# Shaping a minibinder for a halobacterial output domain

An aspartate sits on a loop between two helical stretches of the target, a halobacterial output domain-containing protein from an unclassified Haladaptatus. The site around it also takes in a β-strand, and facing it is a 64-residue minibinder. Every structure and outcome here is a computed prediction, untested by experiment.

Target sequence: MDTFDTTTEEIGRQAFEHGDIKEYDGYDPITGTLRVRYATDDEESILLSIVGIVAAVSGQEPYSITPLYDVIDAESLLSVLTTARGNDIKVSFTYEGYPITVSSSGEIIVRLTT

Starting binder: MTKEEKREILEALLRMLARRIEEGTFRSVYIEFELDEPIQKADTAEQYRKVMKRMREMIKELEQ

Computed backbone of the complex, before any changes:
Amino acid sequence: MDTFDTTTEEIGRQAFEHGDIKEYDGYDPITGTLRVRYATDDEESILLSIVGIVAAVSGQEPYSITPLYDVIDAESLLSVLTTARGNDIKVSFTYEGYPITVSSSGEIIVRLTT
Amino acid sequence: MTKEEKREILEALLRMLARRIEEGTFRSVYIEFELDEPIQKADTAEQYRKVMKRMREMIKELEQ
């Protein structure tokens, strides 16, 4: 069973090597979005997952992209996501030019067609 | 979701928007949330203030 970090690395490798992440099972061609999950019981992994997936789809290393804290108040974002505790809450913002939606249910949705 | 949890979420969203205004520097960022109220979009300081006003009203409604 793949770990969250392994899934993020696989998405990045597909985008880099073949230029077509659309073969990934989490891709929805109707909406042009990529859906990835994070572990809702691991607060530390939430921000790392957001940074990791955006770095992967952009073909950059995580240390090379804009720090998440420069784009959104990441501590307040964590508070929203963890306080919801599985209730359906979504926060959307743009990161590295990609529209991102993060849900309290454990989903990160990235719009690839921008 | 309890009223207390909803209030905490609204207050966290307010802090996110207030920080953007306080810094005075923009990228195009919009913040949406899906609660019992319509989704709000904010791309400018004025839009941020309008959304924050609505969020404060939502907190007052929870106290009723």

The binder's first helix initially lays Ile9, Leu13 and Met16 against the target, while its Arg19 pairs with that aspartate, Asp73. Below, residues numbered 69 or higher are the target's, and the rest are the binder's. Each variant is made from and compared with the parent, the best design so far.

## 1. R19F

Does R19F leave binding intact?

Result: Yes, and it improves predicted binding. Arg19 formed a salt bridge with Asp73, whereas Phe19 rests against Asp70, Ile72 and Asp73. The ring's broader packing may outweigh the lost charge pair. This variant becomes the parent.

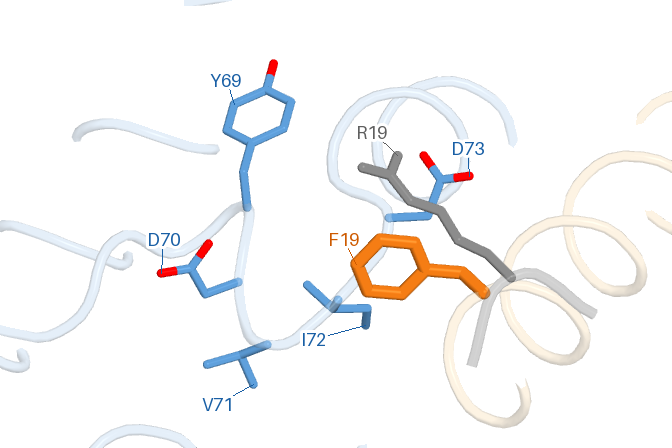
R19F, with the old side chain gray, the new one orange and target residues Tyr69 to Asp73 blue. Each close-up shows one of several predicted models, with close polar atoms joined by dashes; the text goes by what most predictions agree on, which may be fewer bonds.

## 2. S28H

Could S28H give the binder a tighter hold on the target?

Result: No, the predicted hold stays similar. Ser28, in a loop, only grazes Thr94, and histidine merely brushes Ser92 to Thr94, so neither seems to contribute much. The parent stays.

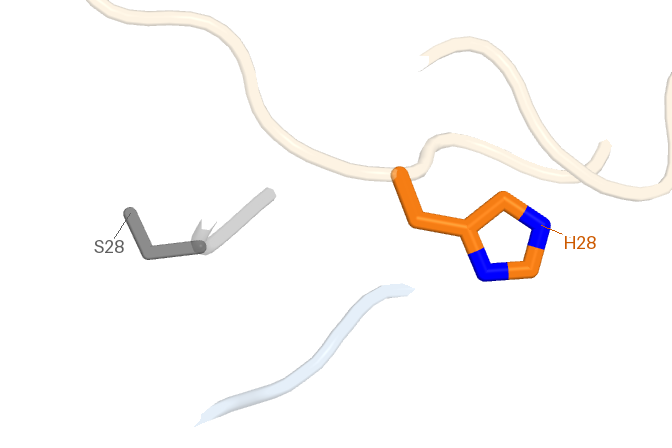
S28H, with the old binder laid onto the new pose and no target residue near enough to draw.

## 3. I9S

What would you predict I9S does to target engagement?

Result: Probably much weaker engagement. Ile9 nestles against Val80, Thr83 and Ala84, and with serine the binder cannot be placed reliably. A small polar side chain presumably leaves this largely nonpolar patch uncovered. Ile9 is retained.

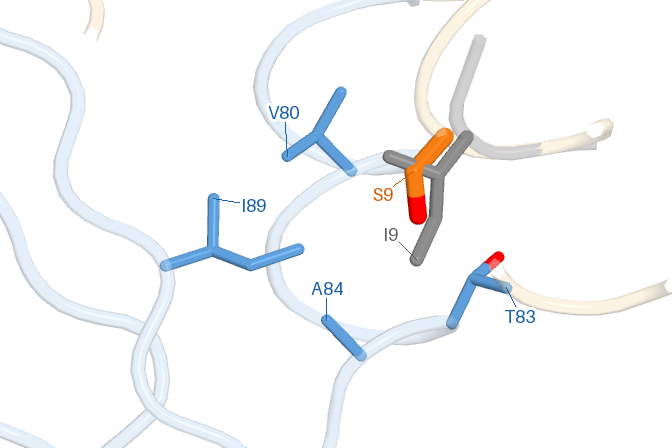
I9S beside target Val80, Thr83, Ala84 and Ile89.

## 4. E5D/R15N/F19L/S28K

With E5D/R15N/F19L/S28K, is binding tightened or loosened?

Result: Loosened, by the look of the prediction. Leu19 reaches only Asp73, giving up phenylalanine's contacts with Asp70 and Ile72, and Asn15 loses arginine's hydrogen bond to Ser76. Contacts at positions 5 and 28 hardly change. Shorter reach may be the cause, though no mutation is isolated, and none is kept.

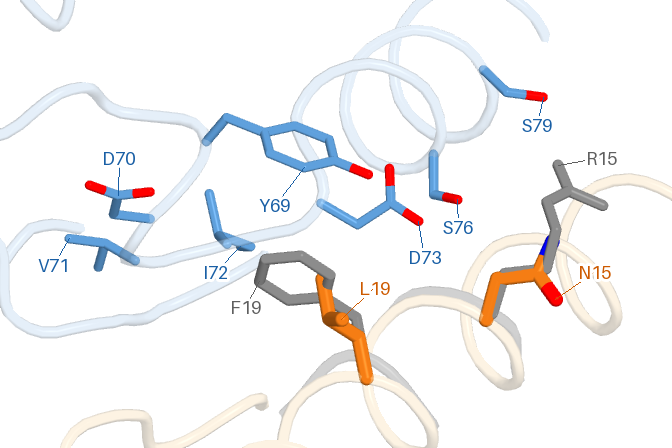
F19L and R15N near target Asp70, Ile72, Asp73 and Ser76.

## 5. T25I/R27N/Y30I

Does T25I/R27N/Y30I leave binding intact?

Result: Yes, and modelled binding improves. Loop positions 25 and 27 had no lasting contact, but Ile25 now meets Val71 and Asn27 skims Thr94. Ile30 lies against Ser92, as tyrosine did, and adds a backbone hydrogen bond to it. Isoleucine favors β-strands, which may help the binder's strand pair with the target's. All three mutations carry forward.

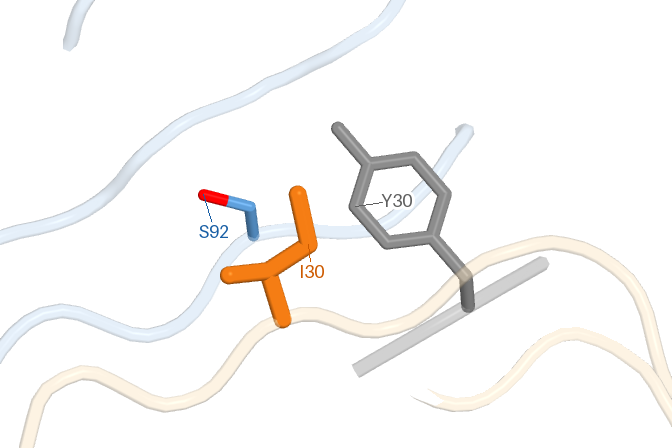
Y30I beside target Ser92, with the old binder laid onto the new pose.

## 6. M1I/M16Q/S28N/E32K

Could M1I/M16Q/S28N/E32K tighten the binder's hold?

Result: No, a far looser hold is predicted, with no dependable placement. In the parent, Met1 touches Asn87, Met16 sits among Ile72, Leu77 and Val91, and Glu32 pairs with Lys90. Polar glutamine in a greasy patch and lysine facing lysine are both plausible causes. The parent stands.

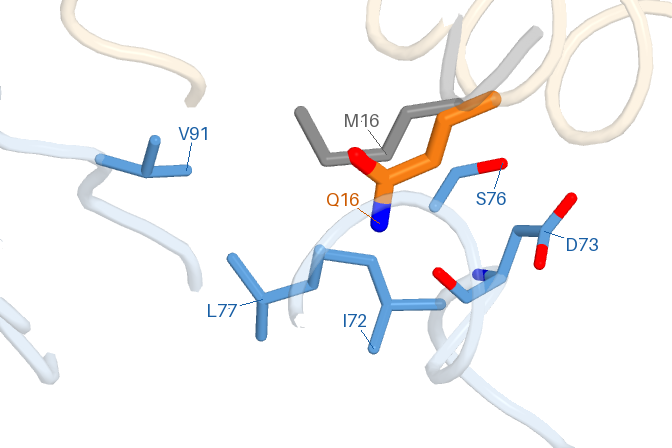
M16Q near target Ile72, Leu77 and Val91, with the variant laid onto the parent's pose.

## 7. E34D/L35G

What consequence would you expect E34D/L35G to have for engagement?

Result: Stronger engagement is expected. Glu34 had no stable partner, but Asp34 lies against Asn87 and Asp88 and hydrogen-bonds to the Asp88 backbone. Position 35 stays out of contact, although glycine's flexibility may let the loop extend the strand pairing. Both mutations are kept.

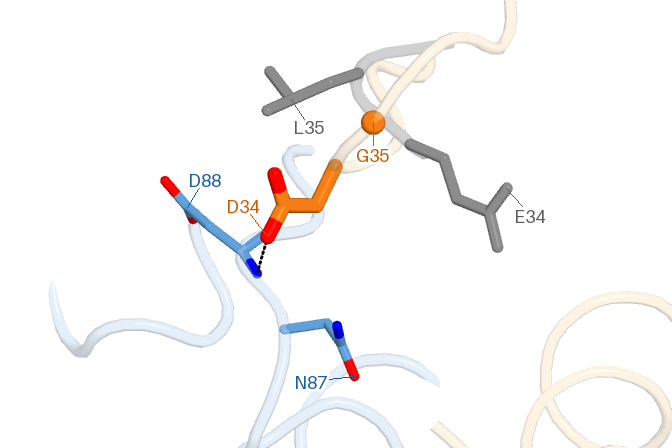
E34D/L35G beside target Asn87 and Asp88.

## 8. I9S/F19R

Does I9S/F19R tighten binding or loosen it?

Result: It greatly loosens predicted binding. Ile9 covered Val80, Thr83, Ala84 and Ile89, Phe19 covered the Asp73 region, and the variant finds no convincing placement. I9S did similar harm alone, so this says little about Arg19. The pair is dropped.

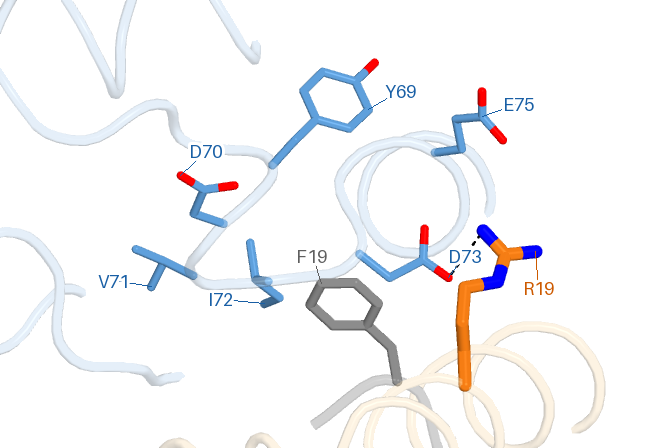
F19R beside target Tyr69 to Asp73 and Glu75.

## 9. T2S/F19R/R20M/E23R

Is binding left intact by T2S/F19R/R20M/E23R?

Result: Yes, and it is predicted to improve. Arg19 trades the ring's wider packing for the Asp73 salt bridge. Arg23, replacing an unengaged glutamate, also pairs with Asp73 and hydrogen-bonds to the Tyr69 backbone. Met20 exchanges a hydrogen bond to the Val71 backbone for packing against Ile72, while position 2 stays clear.

Along the helix, Ala12 and Met16 gain contact with Val80, and Arg15 releases Ser76. Arginine at 19 lost to phenylalanine earlier, so its value may depend on its neighbors, with Met20 now covering Ile72. This variant becomes the parent.

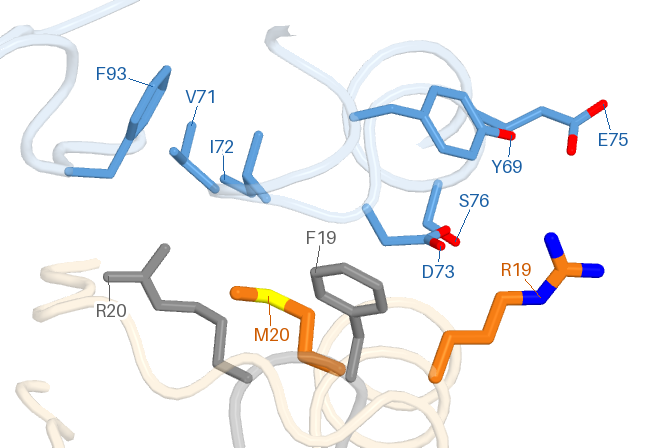
F19R and R20M near target Val71, Ile72 and Asp73.

## 10. E11K/R56K

Could E11K/R56K give the binder a firmer grip?

Result: Yes, the computed grip is firmer. Neither helical position has a steady contact before or after. Asp34 no longer sits close to the like-charged Asp88, but direct contacts do not explain the gain. Both mutations carry forward.

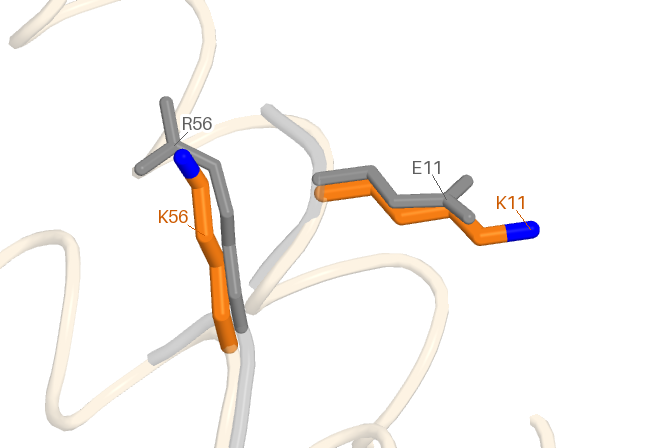
E11K/R56K, with no target residue close enough to draw.

## 11. L13Y

What do you predict for engagement after L13Y?

Result: Probably far weaker engagement. Leu13 presses on Val80, which tyrosine scarcely touches, and packing against Lys90, Ser92 and Thr94 is also lost. The bulkier, more polar ring may fit poorly and disturb the adjoining strand. Leu13 stays.

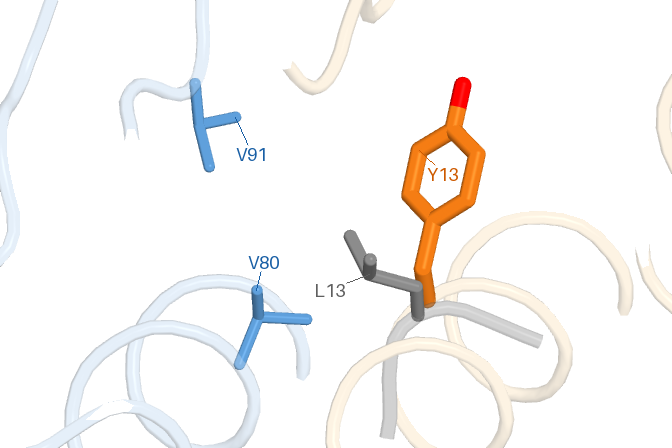
L13Y beside target Val80 and Val91.

## 12. I25E/I30R

With I25E/I30R, is binding tightened or loosened?

Result: Sharply loosened, as modelled. Glu25 abandons Val71 and grazes Asp70, a like charge. Arg30 keeps the backbone bond to Ser92 but not the packing, and Arg23 loses its salt bridge. Charged side chains seem poor substitutes for these isoleucines, which remain.

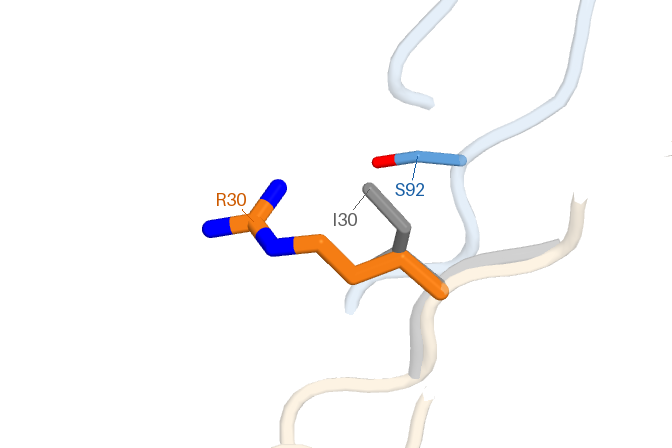
I30R beside target Ser92.

## 13. E5I/I30L

Does E5I/I30L leave binding intact?

Result: No, it impairs predicted binding. Position 5 is peripheral with either residue. Leu30 preserves the backbone bond but stops packing against Ser92, suggesting that shape matters here as well as hydrophobicity. Asp34 also nears the charge of Asp88. Neither mutation is kept.

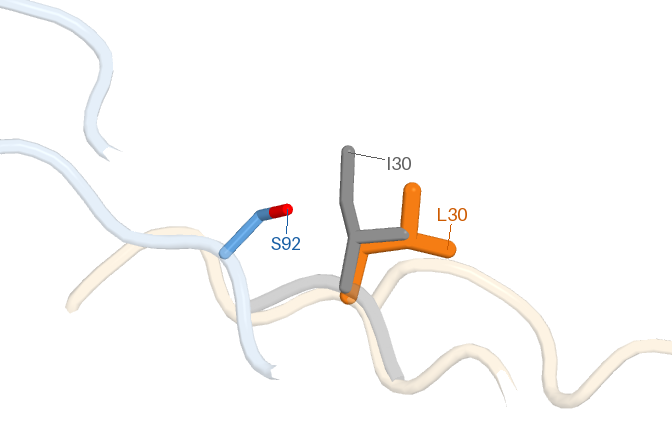
I30L beside target Ser92.

## 14. M1F/L13M/V29Y/E32D

Could M1F/L13M/V29Y/E32D produce a tighter hold?

Result: No, the modelled hold is much looser. Positions 1, 13 and 29 keep similar contacts. The shorter Asp32 retains its backbone bond to Lys90 but loses the packing, and Asp34 lets go of Asp88. The strand pairing may be fraying, though no single mutation can be blamed. The parent is unchanged.

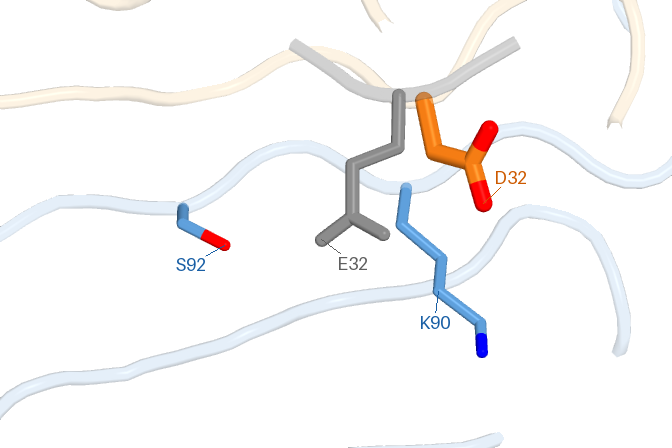
E32D beside target Lys90 and Ser92.

## 15. R19N/N27L/I31D/E32Y

How would you expect R19N/N27L/I31D/E32Y to affect engagement?

Result: Much weaker engagement is predicted. Asn19 replaces the salt bridge with hydrogen bonds to Asp73 and Ser76. Leu27 swaps hydrogen bonds to the Val71 and Thr94 backbones for contact with Ile72 and Phe93. Backbone pairing with Asp88, Lys90 and Ser92 disappears, perhaps because Asp31 is a poor strand former and Tyr32 hardly engages Lys90. The variant is set aside.

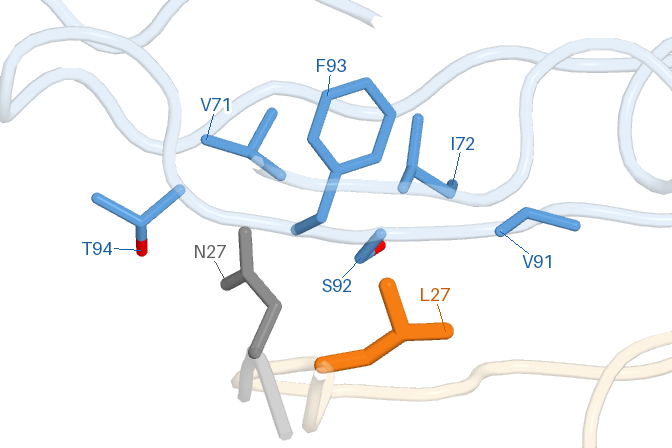
N27L near target Val71, Ile72, Phe93 and Thr94.

## 16. A12I/F33I

Is binding tighter or looser with A12I/F33I?

Result: Looser, going by the prediction. Ala12 touched only Val80, while Ile12 also reaches Ser76, Ser79 and Thr83. Yet Ile9 loses Thr83, Met16 loses Val80 and Arg23 loses its salt bridge, so the added bulk may shift the helix. Position 33 meets Ile89 either way. The parent stays.

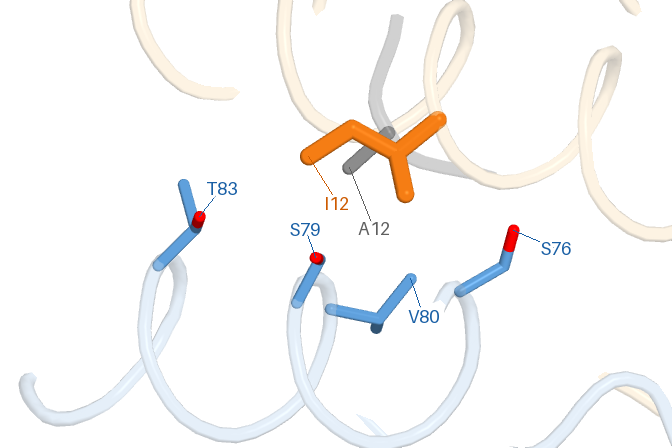
A12I against target Ser76, Ser79, Val80 and Thr83.

## 17. A12I/M52I/K60R

Does A12I/M52I/K60R preserve binding?

Result: No, computed binding suffers. Positions 52 and 60, on the second helix, remain off the interface. Ile12 makes the same extra contacts, and Ile9 and Met16 again lose Thr83 and Val80 respectively. The repetition points to crowding at position 12 without proving it. None of these mutations is adopted.

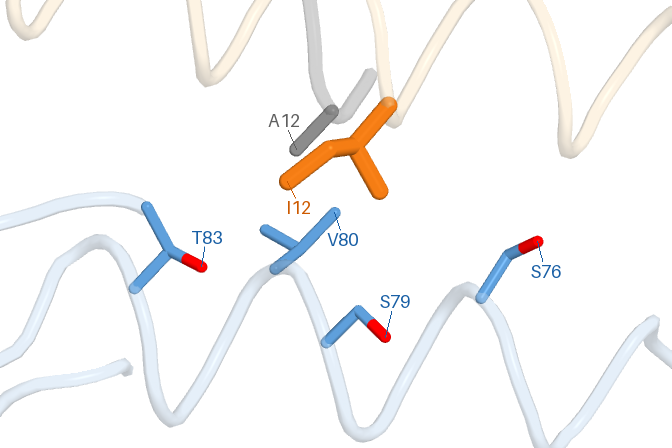
A12I in this variant, with target Ser76, Ser79, Val80 and Thr83.

## 18. I9V/F33I

Could I9V/F33I strengthen the binder's hold?

Result: No, a looser hold is expected. Val9 still meets Thr83, Ala84 and Ile89, and Ile33 still meets Ile89, but smaller side chains may fill the space less well. Ile30 also loses its packing against Ser92. The parent is retained.

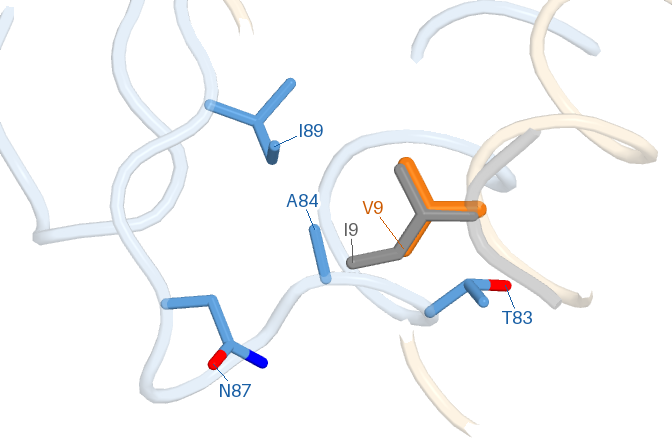
I9V near target Thr83, Ala84, Asn87 and Ile89.

## 19. V29K/E32W

What would you predict V29K/E32W does to engagement?

Result: Probably far weaker engagement. Trp32 loses glutamate's grip on Lys90. The backbone bond to Ser92 passes from Ile30 to Lys29, the bond to Lys90 passes to Ile31, and the bond to Asp88 breaks. The strand appears to slip out of register, and the variant is not kept.

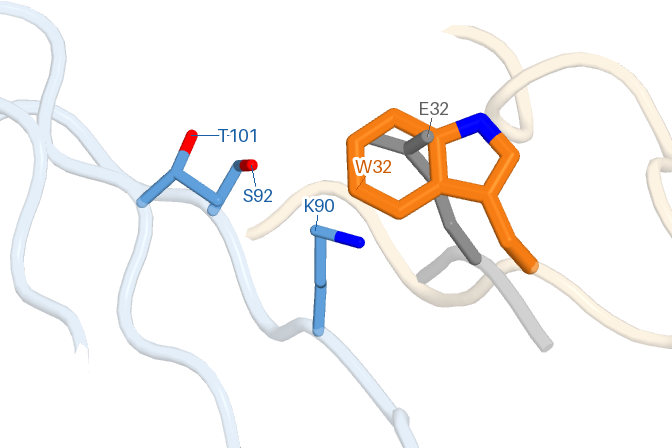
E32W near target Lys90, Ser92 and Thr101.

## The resulting design

Variant 10 is the best overall, with far better predicted binding than the start and a confidently modelled interface. It carries T2S/E11K/R20M/E23R/T25I/R27N/Y30I/E34D/L35G/R56K, with position 19 back to arginine.

Final binder: MSKEEKREILKALLRMLARMIERGIFNSVIIEFDGDEPIQKADTAEQYRKVMKRMKEMIKELEQ

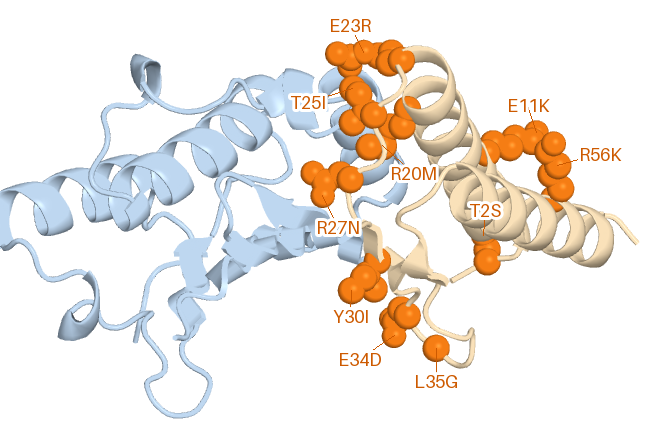
The final complex, with the target pale blue, the binder pale orange and side chains that differ from the start as orange spheres.

## What this target wants

The predictions favor a helix with a closely fitted nonpolar face: Ile9 against Thr83, Ala84 and Ile89, and a small Ala12 with Leu13 and Met16 around Val80. Near Asp73, they favor Arg19 and Arg23 for charge pairing, together with nonpolar Met20 and Ile25 over Ile72 and Val71, and Asn27 for hydrogen bonds to the target's backbone.

They also favor strand pairing, with β-branched Ile30 opposite Ser92, Glu32 opposite Lys90 and Asp34 opposite Asp88, while Phe33 covers Ile89.

The clearest things to avoid, each tested alone, are serine at position 9 and tyrosine at 13. Combined mutations further argue against bulk at 12, a polar residue at 16, charges at 25 and 30, and replacing Glu32. An added contact is no guarantee of better predicted binding, especially when it comes at the expense of the existing helix packing or strand register.